# Shaping a nanobody interface against FliW

The starting design was a 113-residue nanobody modelled against the flagellar biosynthesis protein FliW from Arcobacteraceae. All structures and binding outcomes described here were computed, not measured.

Target sequence: MYDVKVPILGFDKIKNMNIKKLDNDFSILEIDSEDGTNMHLLSSNSIKSFDIDINEDFLKKMSIDEDTKISFYFSIVINNPISNSVVNLTAPIVVNEDKKLLGQYVIKDSNCLFTTMAELNT

Starting nanobody: QVQLQESGGGLVQPGGSLRLSCAASGTDFISLRLGWYRQAPGKERELVASINILGRTNYAESVEGRFTISRDNVKNTLYLQMNSLKPEDTAMYYCRDYSGGSWGQGTQVTVSS

Structure prediction before any mutation:
């Protein structure tokens, strides 16, 4: 169970969420156990060219320092074929694994960061 | 919920081969990860092999090199090719959708001389 320190967009009232790891590529964010709301997640480790600058305010809210174990995830809308799935790179989900904290970091870059799996080098 | 139906089990001699199938159906079925489990009499259900939608696989040590998992996303079908079968492979085999936690009814594999 993870404490939400920076709200997930659209779910501001939900303070605790769970991450169900399926493998090294995919996980499920369990947002609301009462209505079964879930989000599919792609691990940043499945993408060869991911780099992000996180501002100090977010780092403080997430209790992140240079020694903290962090995981990054992207929401993904799965399509058939899988190459047409859409990955949201604009607002990664950041996890403090040491303290079990969760937050969504919205990237302020004006460039569009939504992309398909076909365009990602996984 | 996805509906899962296994087939392809049977009786085979040691060293033989079988191919298990799992047909998956349901509205808008797309599973991030599918797997095969087995349960021998008096034992706990154990993972045999699993495969994600990108094709990345995982195998139990006891079957690696002998079994091959694959999936056909167009047909919504999961396969397990079982070669060099041993008596210790005797079990009820189940497929599972990891995303929804659904199980099939199982198909019996019996390896006996």
């Amino acid at each position: 169970m993870y404490d939400v320190k920076v709200p997930i967009l659209g779910f501001d009232k939900i303070k605790n969420m769970n991450i169900k790891k399926l493998d090294n590529d995919f996980s499920i964010l369990e947002i609301d156990s009462e209505d079964g709301t879930n989000m599919h997640l792609l691990s940043s480790n499945s993408i060869k060219s991911f780099d992000i600058d996180i501002n100090e305010d977010f780092l403080k809210k997430m209790s992140i320092d240079e020694d903290t174990k962090i995981s990054f995830y992207f929401s993904i809308v799965i399509n058939n074929p899988i190459s047409n799935s859409v990955v949201n790179l604009t607002a990664p989900i950041v996890v403090n694994e040491d303290k079990k904290l969760l937050g969504q970091y919205v990237i302020k870059d004006s460039n569009c960061l939504f992309t398909t799996m076909a365009e990602l080098n996984t | 919920q996805v509906q899962l139906q296994e087939s392809g089990g049977g009786l085979v001699q040691p060293g033989g081969s079988l191919r298990l199938s799992c047909a998956a159906s349901g509205t808008d079925f797309i599973s991030l990860r599918l797997g095969w489990y087995r349960q021998a009499p008096g034992k706990e259900r154990e993972l045999v092999a699993s495969i994600n939608i990108l094709g990345r696989t995982n195998y139990a040590e006891s079957v690696e090199g002998r079994f091959t998992i694959s999936r056909d996303n167009v047909k919504n079908t999961l396969y397990l090719q079982m070669n060099s079968l041993k008596p210790e492979d005797t079990a009820m085999y189940y497929c599972r959708d990891y995303s929804g936690g659904s199980w099939g009814q199982g198909t019996q594999v019996t390896v006996s001389s």

Numbering runs sequentially along each chain, without an antibody scheme. The binder's CDR1 laid I30 and L32 on a largely hydrophobic target surface spanning L22, F26, H40 and I78, while CDR2 placed I53 and L54 against the target's F26. Binder residues R33, N52 and R56 met the target's acidic D23 and D25, and in CDR3 the backbone of Y98 hydrogen-bonded to target K20.

Each candidate carried mutations in the binder and was compared with the parent sequence, the best design up to that point.

## The acidic loop and its neighbors

I30P/R33V was predicted to leave the binder a much weaker one. In the parent, I30 lay against target I78 and N79, and R33 formed a salt bridge with target D23. The candidate could not be docked reliably, so neither mutation could be singled out.

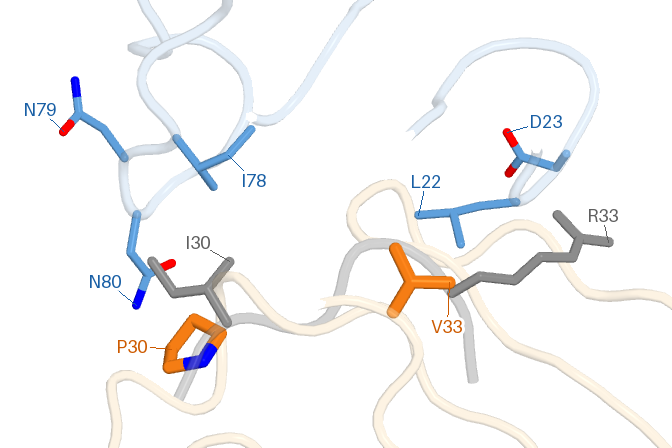
R33V and I30P near target L22, D23, I78 and N79, with old side chains in gray, new ones in orange and target residues in blue. In every panel, a dashed line is a polar contact in that particular model; the text follows the consensus of the predictions, so the two can differ.

R33V/S99E appeared highly detrimental to predicted binding. It removed the same salt bridge and put an acid where serine had only grazed target K20 and L22. No dependable binding mode emerged.

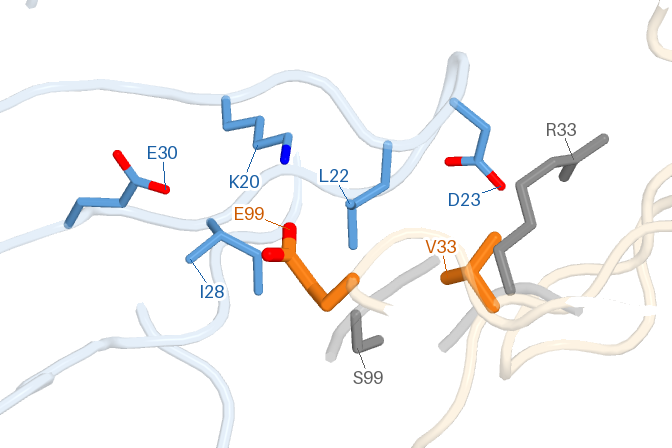
R33V and S99E beside target K20, L22, D23 and I28.

Upon R33V/I53V, the modelled complex formed far less readily. Besides losing the arginine, it shortened the side chain resting on target F26 and I82, and its placement was uncertain.

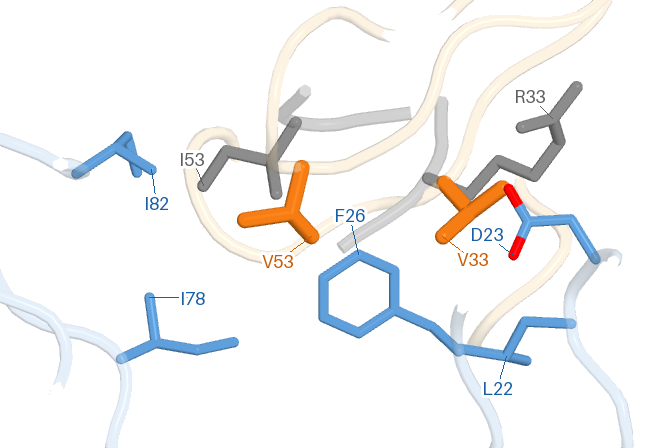
I53V and R33V with target L22, D23, F26 and I82.

In terms of predicted binding, N52G/Y98W was a large step backward from the parent sequence. Glycine cannot supply the side-chain hydrogen bonds that asparagine can offer target D23 and D25, whereas Y98 had bonded through its backbone, which tryptophan shares. Position 52 was thus the likelier cause, though no trustworthy structure confirmed it.

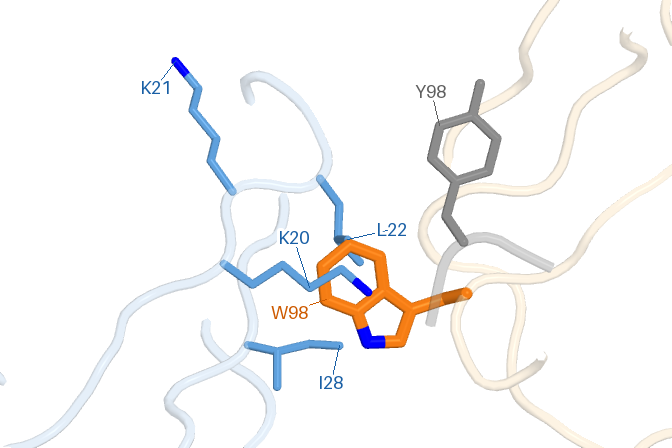
Y98W, laid onto the earlier design's pose, near target K20, L22 and I28.

In the computational screen, R33V/I53V/S99E was predicted to weaken binding severely, again without a settled orientation. The recurrence of R33V suggested that this particular parent had too few other contacts to spare the bridge to target D23.

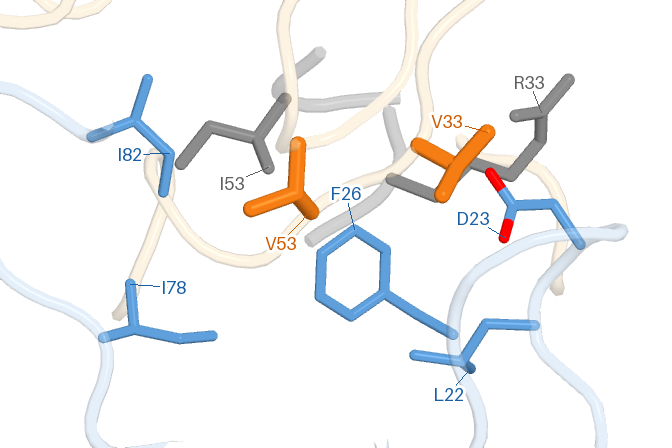
I53V and R33V facing target D23, F26, I78 and I82.

## The flanks at K20 and I78

F29E/I30P/G101D was predicted to leave the binder a stronger one, and it became the parent sequence. Where glycine had made no lasting contact, D101 formed a salt bridge with target K20, and the backbone of binder S99 gained a hydrogen bond to the same residue. P30 stayed on target I78, while E29 only brushed H40 and I78. Anchoring CDR3 plausibly helped, but the mutations were not separated.

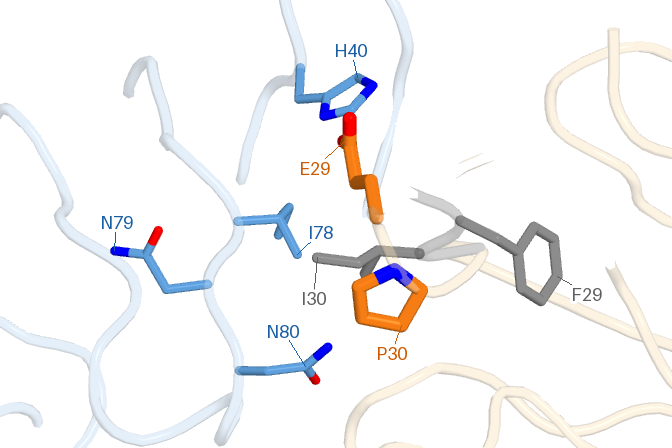
I30P and F29E alongside target H40, I78, N79 and N80.

P30I/L54R/D101V appeared strongly detrimental to computed binding. R54 kept leucine's packing and added a salt bridge to target D25, but binder R56 stopped packing there, and I30 met target N80 instead of I78. The D101 and S99 links to target K20 vanished, and binder R96 sat near that lysine, where like charges probably repelled.

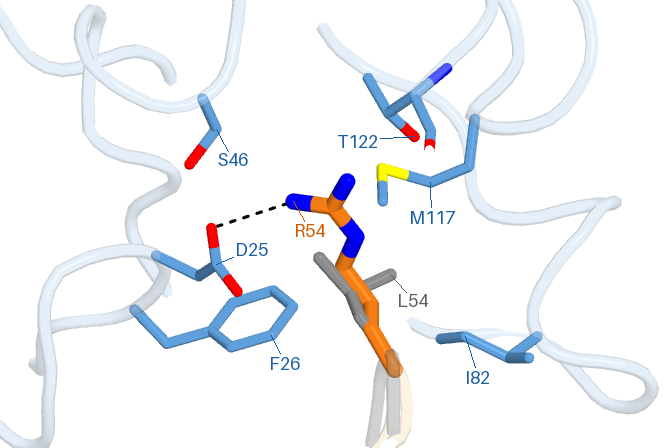
L54R among target D25, F26, S46 and M117.

## The hydrophobic patch around F26

Upon N52Q/L54F, the predicted complex formed much less readily and had no reliable geometry. Glutamine's extra length may have misaligned the hydrogen bonds to target D23 and D25, while phenylalanine added bulk where leucine had fitted against F26 and M117.

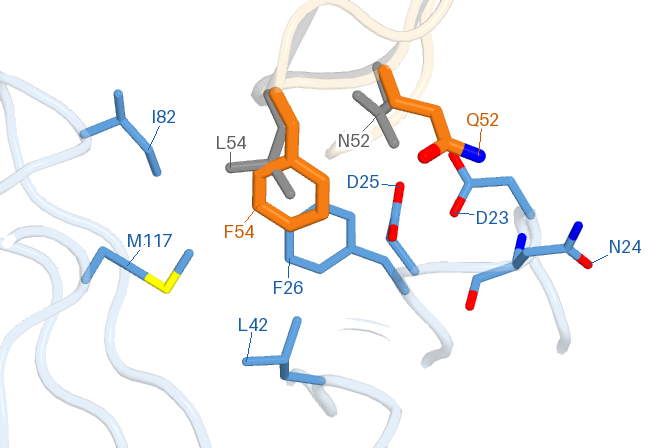
L54F and N52Q, laid onto the earlier design's pose, near target D23, D25, F26 and M117.

For modelled binding, L32Y/R56T was a major step backward from the parent. L32 had nestled among target L22, F26, H40 and I78, a site that may accommodate tyrosine poorly, and threonine could not replace the R56 salt bridge to target D25. The candidate's position was left unresolved.

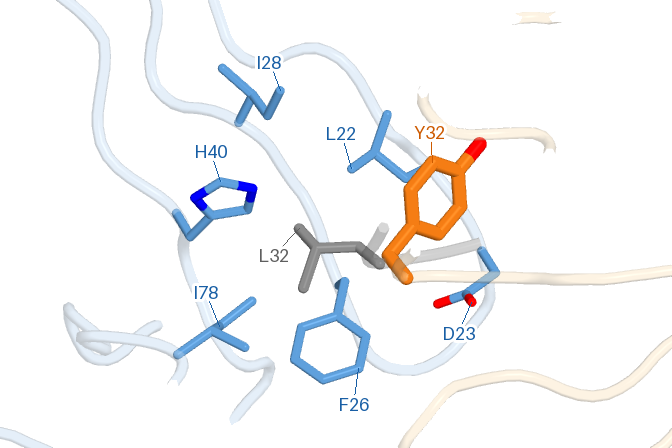
L32Y with target L22, F26, H40 and I78.

L32W/I53T was predicted to weaken binding sharply. It put a still larger ring at position 32 and a hydroxyl where isoleucine had met the nonpolar target residues F26 and I82. Either could have disturbed the patch, but no credible complex was available to tell.

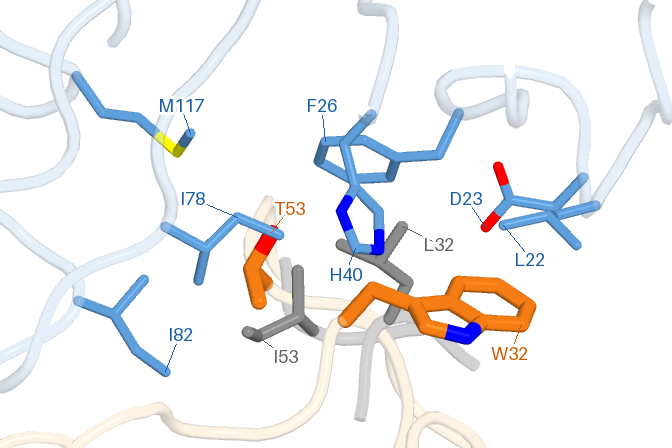
L32W and I53T against target L22, F26, I78 and I82.

## The surface from L22 to H40

R33W/L54R was expected to leave the binder far weaker. W33 rested on target L22 and gave up D23. R54 added polar bonds to target D25, S46 and N121, and binder Y98 gained contacts with target L22, I28 and H40. However, P30 left target I78, and S99 and D101 lost their bonds to target K20. The new contacts apparently did not compensate for the loosened flanks.

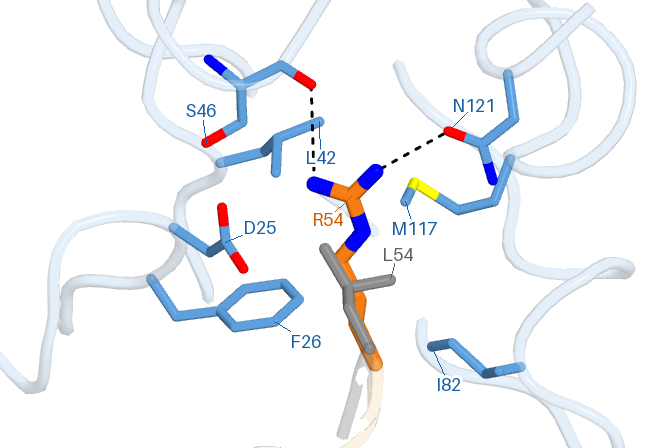
L54R with target D25, F26, S46, M117 and N121.

D28N/E29H/R33Y appeared very detrimental to modelled binding. Position 28 remained out of steady contact, H29 reached target I78, and Y33 lay on target L22 and D23 without a salt bridge. As with W33, P30 lost target I78 and S99 lost its bond to target K20, hinting that a large ring at position 33 shifted the binder.

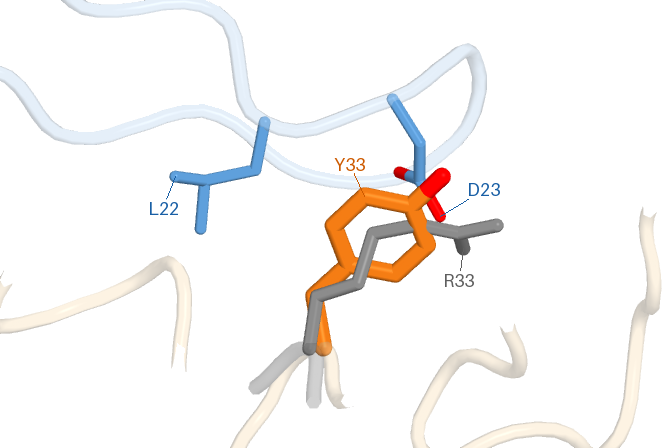
R33Y beside target L22 and D23.

Upon I53V/S99E, the predicted complex formed more readily, and both mutations were carried forward. V53 still covered target F26 and I82. E99 retained the backbone bond to target K20, while its longer side chain lay against I28 and H40 and hydrogen-bonded to the histidine, the likeliest source of the gain. Elsewhere, binder V74 gained a backbone hydrogen bond to target N80, and N52 stopped packing on target F26.

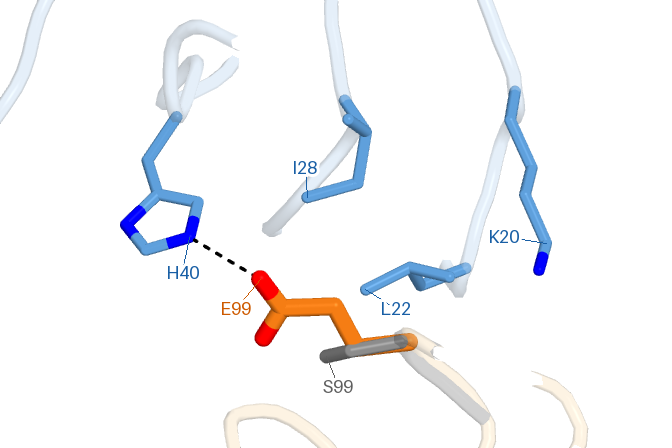
S99E among target K20, L22, I28 and H40.

## The patch and its surrounding loops

In predicted binding, L32F/L54F was a step backward from the new parent. F32 lost target L22, and F54 traded target D25 for L42 and I82. Although N52 and V53 gained some packing, P30 and V74 both let go of target N80. The rings preserved hydrophobic character but seemed to fit less well than the leucines.

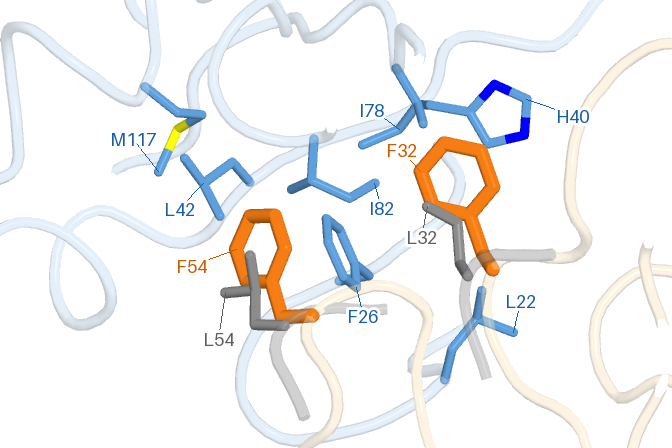
L54F and L32F around target L22, F26, L42, I82 and M117.

The screen predicted that P30R/L54D would greatly weaken binding, and it yielded no convincing arrangement. Arginine replaced a compact ring lying on target I78 and N80. Aspartate brought negative charge beside target D25 and the nonpolar F26 and M117, probably an unfavorable setting.

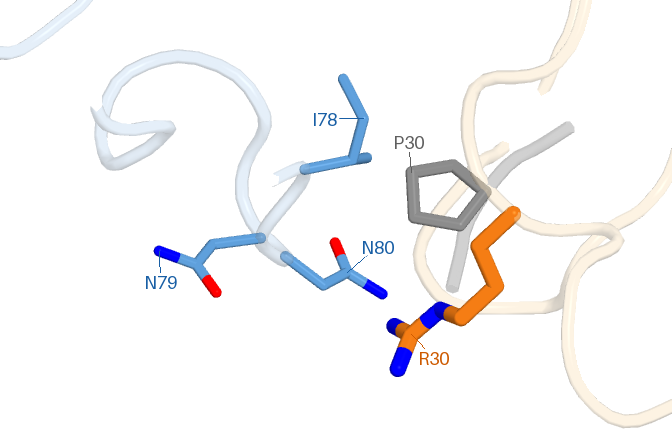
P30R, laid onto the earlier design's pose, near target I78, N79 and N80.

L32Y/V53M was predicted to leave a weaker binder. Of leucine's partners on the target, Y32 kept only L22. M53 extended to target I78 and P30 gained packing, but R33 and N52 no longer packed on target D23, and V74 lost its bond to target N80. Extra bulk may have pushed the loops out of register.

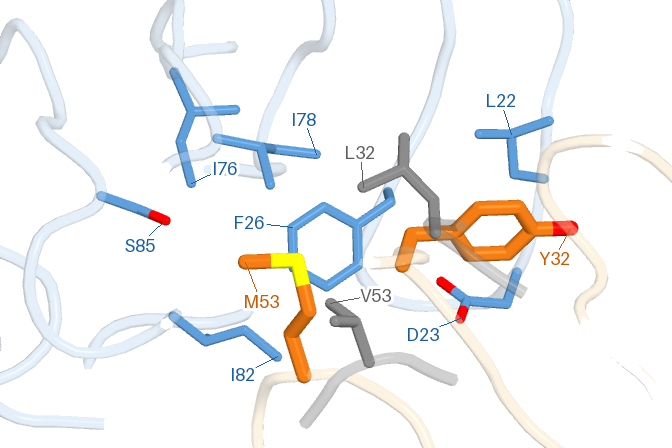
L32Y and V53M with target L22, F26, I78 and I82.

L54Q/Y98R appeared severely detrimental to predicted binding. Glutamine put a polar amide at the site facing target F26 and M117, and arginine added positive charge near target K20. Both were plausible liabilities, though the docking was too uncertain to distinguish them.

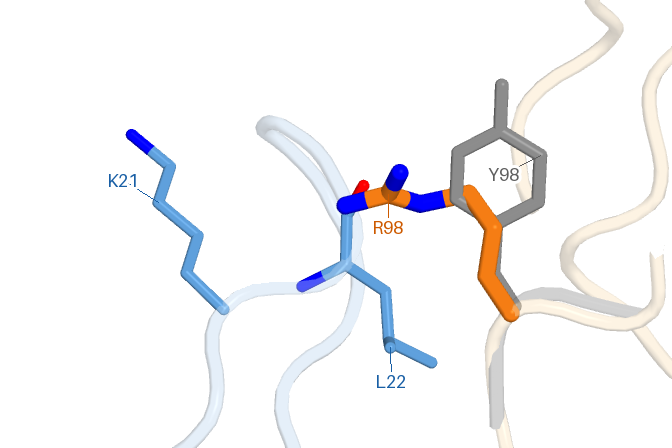
Y98R, laid onto the earlier design's pose, near target K21 and L22.

Upon E29L/R33V, the modelled complex formed more readily, and both mutations were kept. L29 settled on target N79, where glutamate had scarcely engaged the surface. V33 gave up the salt bridge but packed on target L22 and D23. Binder N52 regained target F26, and R56 hydrogen-bonded to the backbone of target T122.

The contrast with R33V/I53V/S99E was instructive: those same mutations were now all present, together with L29, P30 and D101. The changed surroundings presumably made the arginine dispensable.

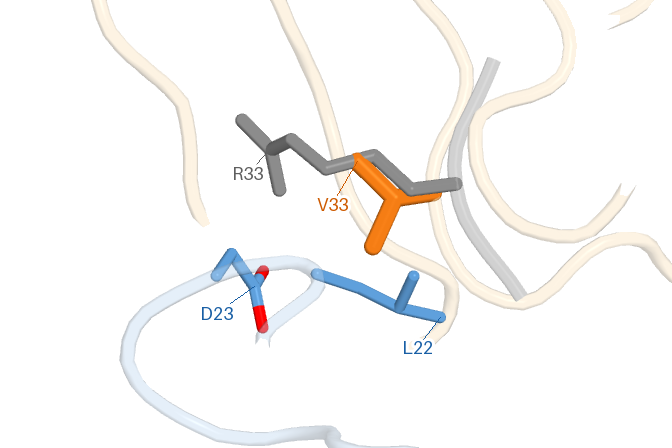
R33V next to target L22 and D23.

## What FliW wants from a binder

That candidate was the best overall. It carried F29L/I30P/R33V/I53V/S99E/G101D and was predicted to bind far better than the starting design, with a confidently modelled interface.

Final nanobody: QVQLQESGGGLVQPGGSLRLSCAASGTDLPSLVLGWYRQAPGKERELVASINVLGRTNYAESVEGRFTISRDNVKNTLYLQMNSLKPEDTAMYYCRDYEGDSWGQGTQVTVSS

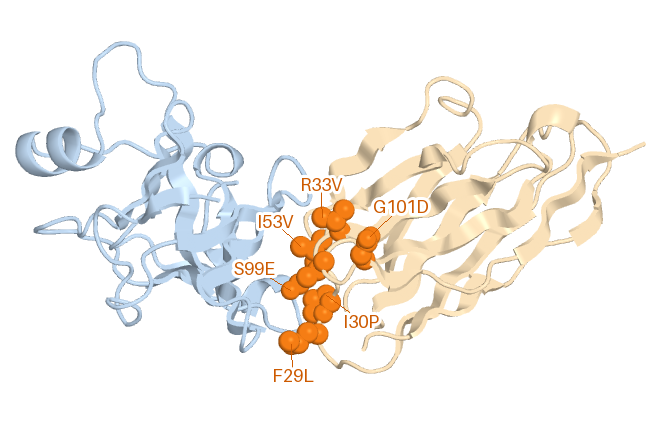
The final complex, with the target in pale blue, the binder in pale orange and side chains that differ from the start as orange spheres.

The predictions favored a core of modest aliphatic side chains, with binder L32, V53 and L54 surrounding target F26. Beside it, they favored N52 hydrogen-bonding to target D23 and D25, and R56 pairing with D25. On one flank, binder L29 and P30 covered the target's I78 to N80 loop. On the other, Y98 and E99 held target K20 through their backbones, with E99 also bonding to H40. D101 arrived with a salt bridge to K20, although that was not among the final design's main contacts. Valine suited position 33 only once the other mutations were in place.

The predictions disfavored candidates with aromatic rings at binder positions 32, 33 or 54, polar or charged residues at 54, replacements for N52 or R56, or added positive charge near target K20. Because the mutations always came in groups, these preferences are inferences from combinations rather than verdicts on single residues.